Substitutions in a nanobody against a DUF4388 protein

The target is a DUF4388 domain-containing protein from Nitrospirota, possibly a single domain of it: MAVLKVFADVLQDFHEKKKNGALYVSVAVASENLIRFYFRDGEIYHLSYGATADRECLDILDCYDLDKAVYFDGMKSAVASSTLPRTRDLISAIRRTGKNVFID

The starting nanobody, numbered sequentially along its chain, is: QVQLQESGGGLVQAGGSLRLSCAVSGITISSYSMYWYRQAPGKQRELVAIILPSGNTEYADSAKGRFTISRDNTKNTVYLQMDNLKPEDTAVYYCNARQFFTQYWGQGTQVTVSS

Co-folded model of the target and the binder:
């Protein structure tokens, strides 16, 4: 059953639990793309949305309401590194947006 | 002081075209993601088009194939070319700039498409 949660709380939980995997997030409008958050030892090291990556994905995230999120344990990105802000700073910024998401 | 000023709206017959402009001052748009939104009376504001600093674009389904977002960094201006307009496109169109969850809005320009 899907449960509505504050999106920043979901990210904070994954950060604290040192998750290794990918969180796939759908937006609340028709889109052929998903926002993908890649975690390594709880740190977000890559974001993608179709051909868009990392910092530009944050502007995509900011402009859409979110729908559902599904976590894939152990899933890795082909991209090994990124220019993202520190994970705690990223979560803090996302918290200010007030986004909610349905988690299974 | 950051200002986004839309222009180019007006009354147009269905099937016609308009080109909206968003002149920006106070920031350099080359490092910002730029957006067009629209809001019809009694409806929620909806995204129309996105252009990212990389040049990548994205369009709402209602705009695909008819609208084109572009920018001219030398004029610090963003455009929305709107072709094959329909009465359903009648709305106030807003320019929006975003960077790292900071955002700025224009005051909007009215587009009215008559049948």
């Amino acid at each position: 059953m899907a449960v509505l949660k504050v999106f920043a709380d979901v990210l904070q939980d994954f950060h604290e639990k040192k998750k290794n995997g990918a969180l796939y997030v759908s937006v609340a409008v028709a889109s052929e793309n998903l926002i993908r958050f890649y975690f390594r030892d709880g740190e977000i090291y890559h974001l993608s949305y179709g051909a868009t990556a990392d910092r530009e994905c944050l502007d995509i995230l900011d402009c859409y309401d979110l729908d559902k999120a599904v976590y894939f344990d152990g899933m890795k990105s082909a991209v090994a590194s990124s220019t993202l802000p520190r994970t705690r700073d990223l979560i803090s910024a996302i918290r200010r947006t007030g986004k909610n998401v349905f988690i299974d | 002081q950051v200002q986004l000023q839309e222009s180019g709206g007006g009354l147009v017959q269905a099937g016609g075209s308009l080109r909206l402009s968003c002149a920006v001052s106070g920031i350099t748009i080359s490092s910002y993601s730029m957006y067009w939104y629209r809001q019809a009376p009694g409806k929620q504001r909806e995204l129309v088009a996105i252009i990212l600093p990389s040049g990548n674009t994205e369009y709402a389904d209602s705009a695909k194939g008819r609208f084109t977002i572009s920018r001219d960094n030398t004029k610090n201006t963003v455009y929305l070319q709107m072709d094959n307009l329909k009465p359903e496109d009648t709305a106030v169109y807003y320019c929006n700039a975003r960077q790292f969850f900071t955002q700025y809005w224009g005051q909007g320009t009215q587009v009215t498409v008559s049948s």

Every structure and outcome here comes from computer prediction, not from an assay.

The nanobody's Ser54, in CDR2, hydrogen-bonds to the target's Glu56 through both its side chain and its backbone. Is the S54K design expected to keep, gain or lose binding? It is likely to lose a great deal, and the starting sequence remains the working design. No reliable complex is predicted. Lysine might seem a natural partner for glutamate, but its long side chain probably cannot reproduce the close hydrogen bonding of a short polar one.

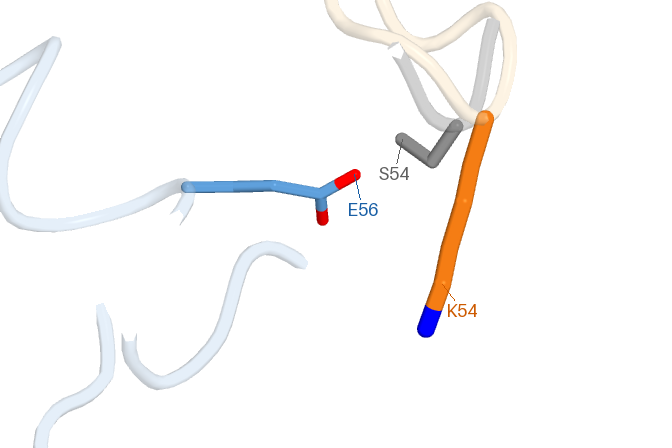
S54K beside the target's Glu56, with the old side chain in gray, the new one in orange and target residues in blue. Here and below, any dashes link polar atoms that lie close in one sampled model; the text follows the consensus of the predictions, so the two can differ.

In CDR1, Tyr35 hydrogen-bonds to the backbone of the target's Asp59 and rests against its Cys63. Does Y35T, together with S54N at the Glu56 contact, damage predicted binding? It doesn't; binding improves, and this becomes the working design. Thr35 makes no consistent contact, while Asn54 lies against Glu56 and hydrogen-bonds to it, without the backbone bond. The nanobody's Leu47 now reaches Cys63, and its Arg98 gains contact with the target's Asp59 but loses a hydrogen bond to the backbone of Asp62. Removing the bulky ring may let the surfaces settle differently, though this design alone cannot apportion the credit.

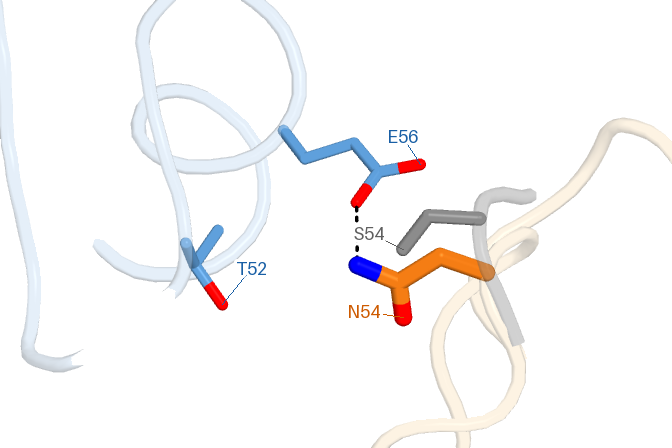
S54N, shown with the target's Thr52 and Glu56.

Leu52 in CDR2 sits against the target's Thr52 and Ile60. Would L52H help or hurt the modelled interaction? It hurts badly, leaving no dependable pose, and the leucine stays. Ile60 and the methyl group of Thr52 offer a nonpolar surface, which probably suits leucine better than a flat, polar histidine ring.

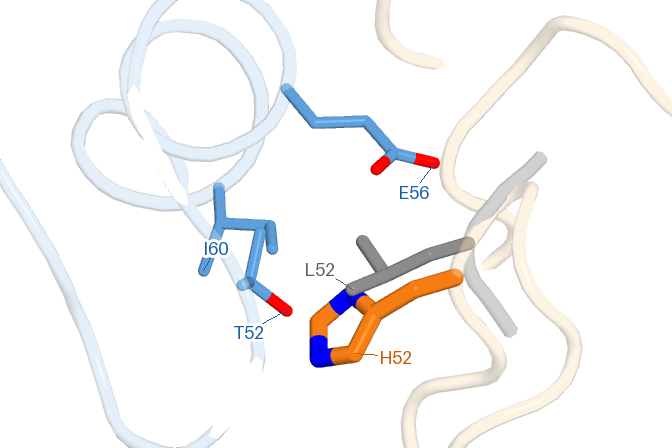
L52H among the target's Thr52, Glu56 and Ile60.

Phe101 in CDR3 nestles among the target's Leu58, Asp62, Ala93, Ile94 and Thr97. Is the nanobody predicted to bind better with F101Y? No, far worse, and the model cannot place it with confidence. Tyrosine adds only a hydroxyl group, but in this largely hydrophobic pocket that group may lack either room or a hydrogen-bonding partner.

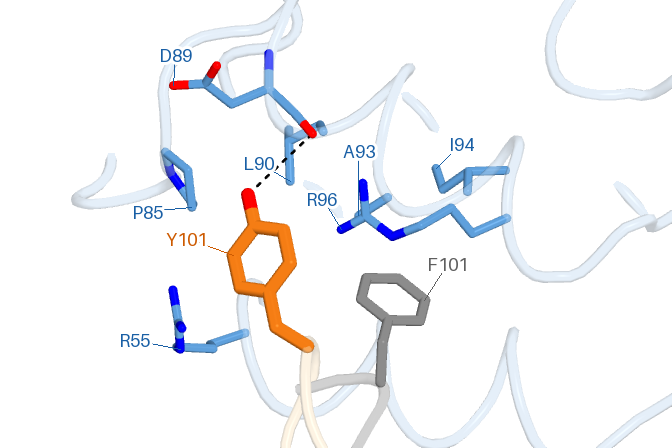
F101Y, with target residues including Leu90, Ala93 and Ile94.

F101I puts an aliphatic side chain where the phenyl ring meets those same helical residues of the target. Is computed binding lower or higher? Much lower, with no trustworthy arrangement of the two proteins. Being hydrophobic is evidently not enough: isoleucine is shorter and branches near the backbone, so it probably cannot fill the space the ring occupies.

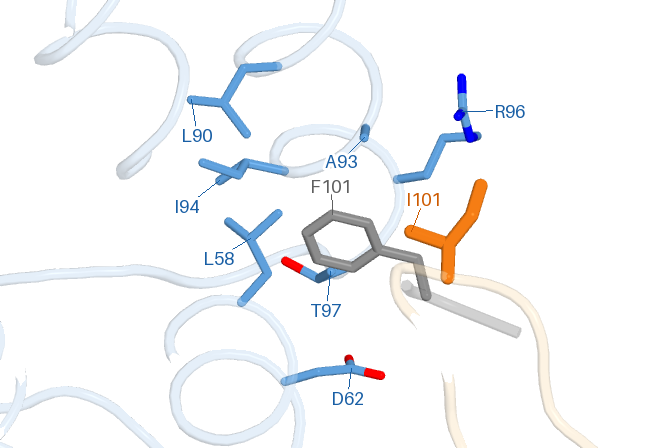
F101I, with target residues including Leu58, Asp62, Ala93, Ile94 and Thr97.

Arg98, also in CDR3, forms a salt bridge with the target's Asp62 and lies along its Asp59 and Cys63. What does R98Y do to predicted affinity? It lowers it sharply, and no convincing complex emerges. Tyrosine is large enough to offer some packing, but it brings no positive charge to a patch with two aspartates, which is the likely problem.

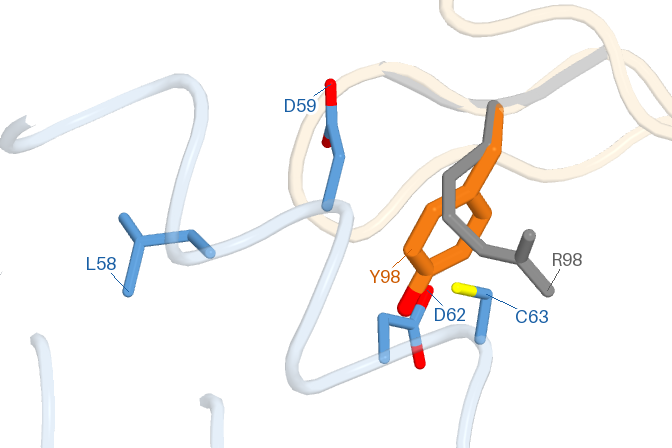
R98Y laid onto the working design's pose, near the target's Leu58, Asp59, Asp62 and Cys63.

R98T exchanges that arginine, the partner of the target's Asp62, for a small polar residue. Should we expect it to keep, gain or lose binding? Expect a heavy loss, again without a reliable pose. Threonine can hydrogen-bond, but it is neutral and probably too short to reach the aspartate.

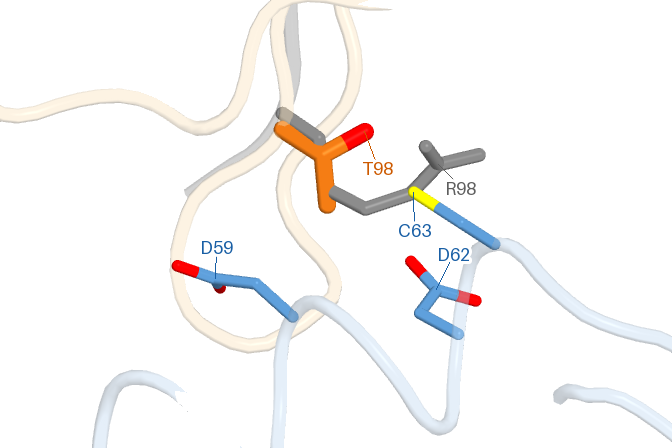
R98T near the target's Asp59, Asp62 and Cys63.

The nanobody's Phe101 touches the acidic Asp62 as well as the target's nonpolar Leu58, Ala93 and Ile94. Does F101R damage modelled binding? It does, severely, and the pose becomes uncertain. Any attraction to Asp62 is probably outweighed by the cost of putting a charge among hydrophobic side chains. Together with the tyrosine and isoleucine results, this suggests a pocket selective for both shape and nonpolar character.

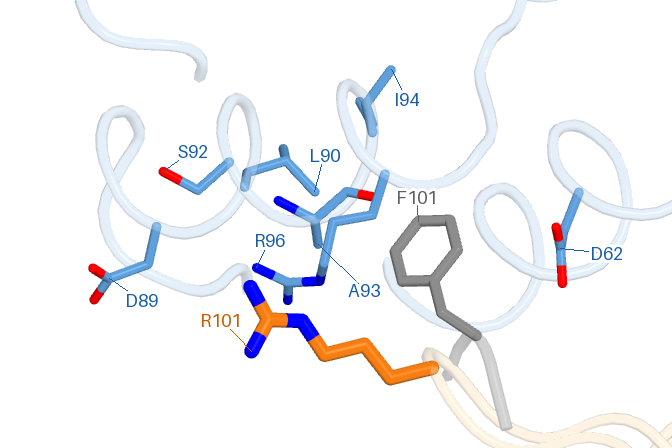
F101R laid onto the working design's pose, with target residues including Asp62, Leu90, Ala93 and Ile94.

Next door in CDR3, Phe100 leans on the target's Leu58 and Pro85, while its backbone hydrogen-bonds to Asp59. Would F100K be expected to help or hurt? It hurts greatly, and no binding mode is predicted with confidence. Lysine could in principle keep the backbone bond, so the side chain is the likelier cause. It brings charge to a nonpolar contact, close to the target's positive Arg55.

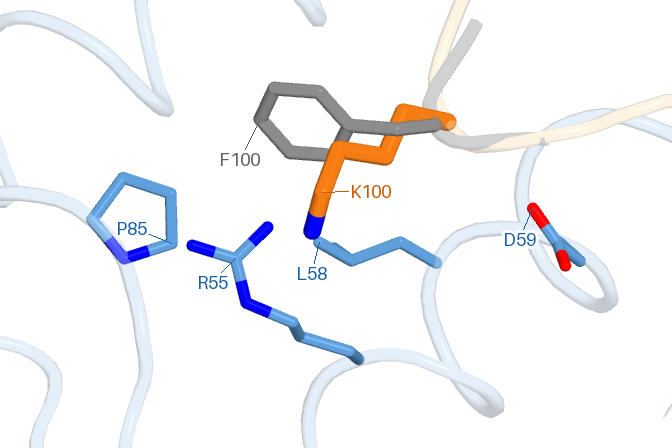
F100K laid onto the working design's pose, near the target's Arg55, Leu58, Asp59 and Pro85.

R98N places an amide where the nanobody's arginine meets the target's Asp59, Asp62 and Cys63. Is the computed binding any better? No, it is much worse, with no settled complex. Asparagine can donate hydrogen bonds as arginine does, but it lacks the length and the charge, so polarity alone seems insufficient here.

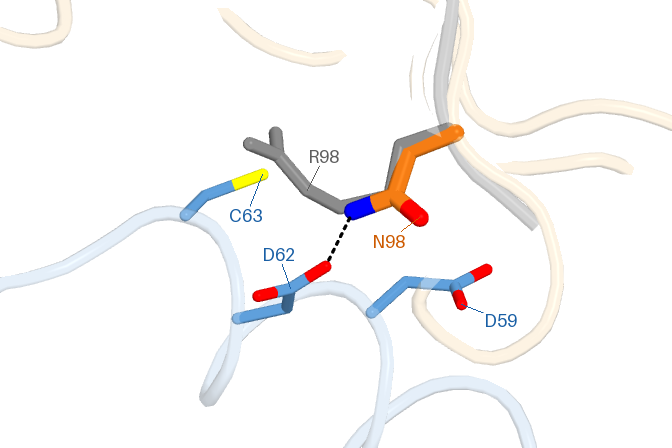
R98N alongside the target's Asp59, Asp62 and Cys63.

Pro53 in CDR2 rests against the target's Glu56, and Arg98 holds the salt bridge to its Asp62. Is predicted binding lower or higher with P53K and R98L together? Far lower, and the model finds no dependable pose. Leucine cannot form the salt bridge, which could be enough to explain the result, given the other replacements of Arg98. The effect of Lys53 cannot be separated out.

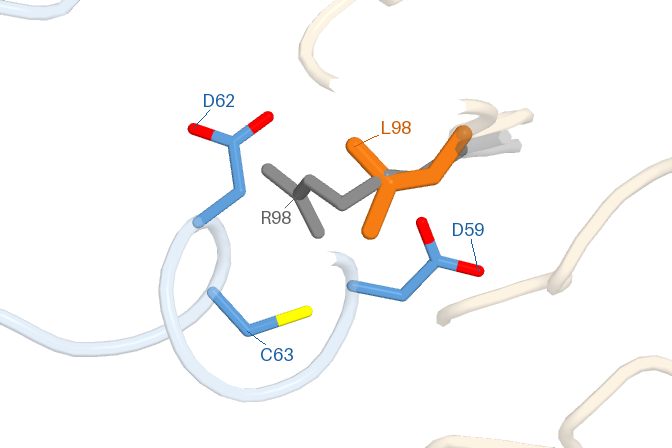
R98L, shown with the target's Asp59, Asp62 and Cys63.

Ile50 in CDR2 only grazes the target's Ile60 and Cys63. What does I50G, combined with R98S at the Asp62 salt bridge, do to expected affinity? It lowers it greatly, leaving the complex ill defined. Losing the arginine is again a plausible cause. Glycine may also leave a cavity or loosen the strand, but this pair does not show how much Ile50 matters.

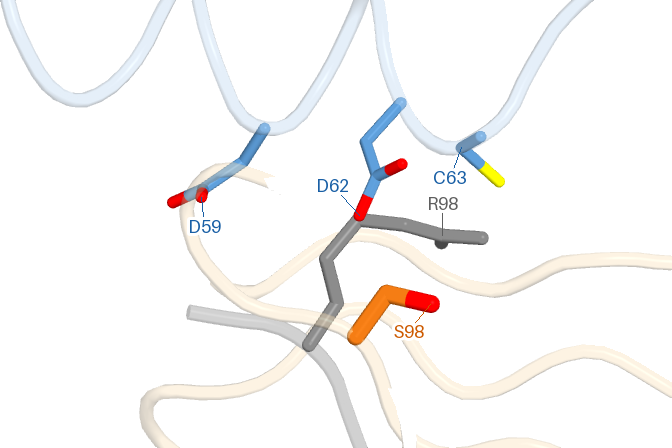
R98S, shown with the target's Asp59, Asp62 and Cys63.

P53F changes only the nanobody's proline that touches the target's Glu56. Is this design likely to keep, gain or lose binding? A large loss is predicted, with no credible pose. Proline is compact and restrains the backbone, so phenylalanine may both crowd the target's helix and relax the turn that presents the nanobody's residue 54 to Glu56.

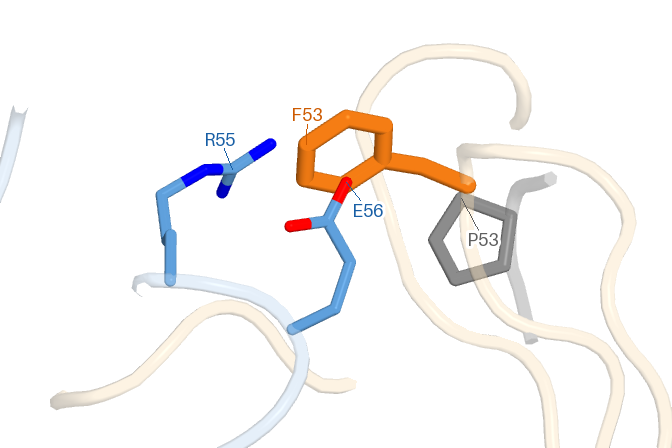
P53F beside the target's Arg55 and Glu56.

F100L puts leucine in place of the CDR3 ring that contacts the target's Leu58 and Pro85. Does it damage computed binding? It doesn't; binding improves, and F100L joins Y35T and S54N in the working design. Leu100 keeps the backbone hydrogen bond to the target's Asp59 and the contact with Leu58, and it packs against Arg55 instead of Pro85. In CDR2, Asn54 gains a backbone hydrogen bond to the target's Glu56. Unlike lysine, leucine keeps the site nonpolar, and it may fit against the helix more snugly than the ring.

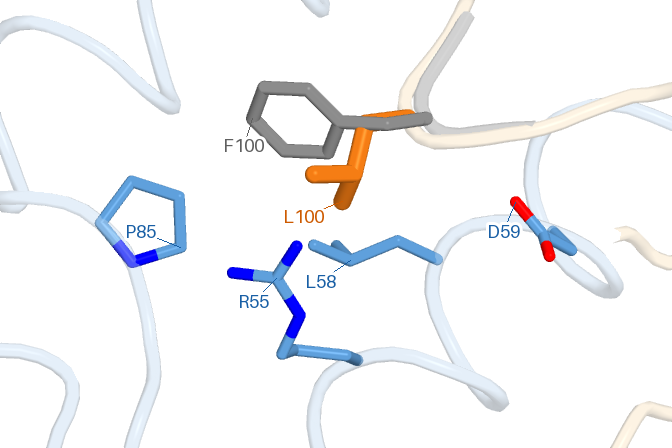
F100L among the target's Arg55, Leu58, Asp59 and Pro85.

The nanobody's Glu58, in CDR2, hydrogen-bonds to the target's Tyr49 and Tyr64 and also packs against Tyr49. Would E58D, paired with P53S at the Glu56 contact, help or hurt the predicted interaction? It hurts, and neither substitution is kept. Asp58 holds both tyrosine hydrogen bonds but loses the packing. Ser53 makes a new hydrogen bond to the target's Glu56, while Asn54 loses both of its own. The shorter acid, a rearranged turn or both could be responsible.

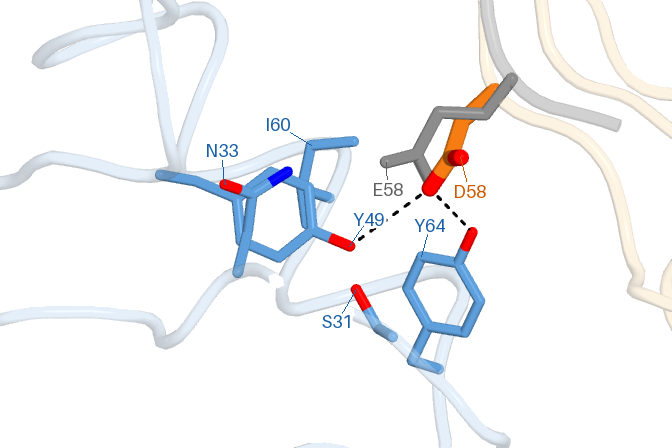
E58D, with target residues including Tyr49, Ile60 and Tyr64.

E58S alone replaces the nanobody's glutamate that bridges the target's Tyr49 and Tyr64. Does the model predict better binding? No, far worse. Ser58 merely brushes Tyr64, and both hydrogen bonds are gone. Since aspartate kept those bonds in a design that suffered less, a carboxylate able to reach both tyrosine hydroxyls appears to be what matters most here.

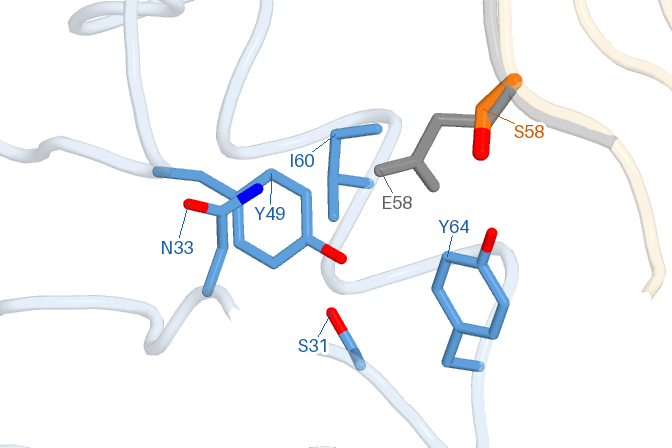
E58S, with target residues including Tyr49, Ile60 and Tyr64.

Asn54 in the working design packs against the target's Glu56 and hydrogen-bonds to it through side chain and backbone. Is predicted binding lower or higher after N54S, which restores the original residue? Much higher, and the substitution is kept. Ser54 makes both hydrogen bonds without the extra packing, so the contacts alone do not explain the size of the gain. The smaller side chain may allow better geometry. The result also suggests that the earlier paired improvement came from Y35T, although that substitution is never tested alone.

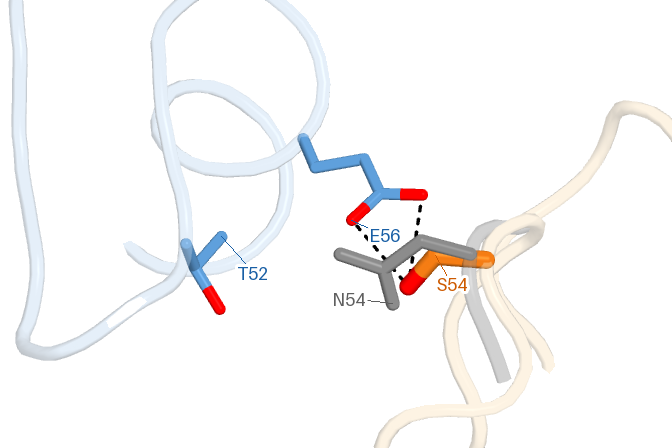
N54S beside the target's Thr52 and Glu56.

This is the best design overall. It differs from the start by Y35T and F100L, and it is predicted to bind far better, with a confidently modelled interface.

Its sequence is: QVQLQESGGGLVQAGGSLRLSCAVSGITISSYSMTWYRQAPGKQRELVAIILPSGNTEYADSAKGRFTISRDNTKNTVYLQMDNLKPEDTAVYYCNARQLFTQYWGQGTQVTVSS

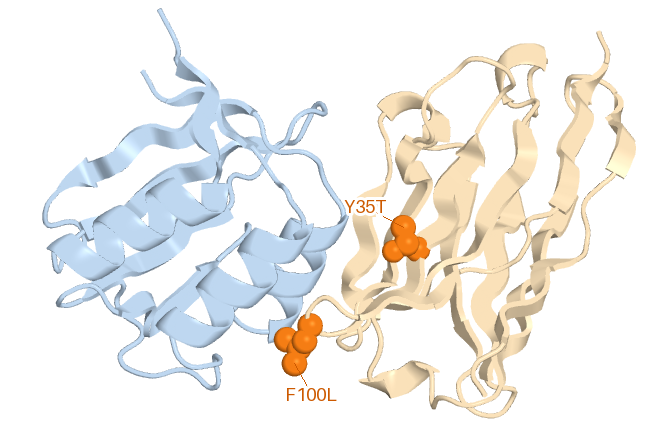
The whole final complex, with the target in pale blue, the nanobody in pale orange and the side chains that differ from the start as orange spheres.

The predictions favor a binder that follows the target's helix from Arg55 to Cys63 and meets each of its acidic residues in a particular way. The target's Asp62 calls for a long, positive side chain, supplied by Arg98, and it also takes a hydrogen bond from the nanobody's Gln103. Asp59 hydrogen-bonds with the nanobody's Ser33 and the backbone of residue 100. Glu56 is best met by a small serine at 54, with proline beside it at 53.

Around that helix, the models favor phenylalanine at 101 for the pocket formed by the target's Leu58, Leu61, Ala93, Ile94 and Thr97. Leucine suits position 100, against the target's Arg55 and Leu58, and position 52, against its Thr52 and Ile60. Glutamate at 58 engages the target's Tyr49 and Tyr64, while the nanobody's Leu47 and Ile50 cover Cys63 and Tyr64. Position 35 appears to do better with a small threonine, even though it makes no steady contact.

The predictions argue against neutral replacements for Arg98, polar or charged groups at 52, 100 and 101, a smaller branched residue at 101, phenylalanine at 53, lysine at 54 and loss of the carboxylate at 58. On this target, fit seems to count for more than simply adding contacts or opposite charges.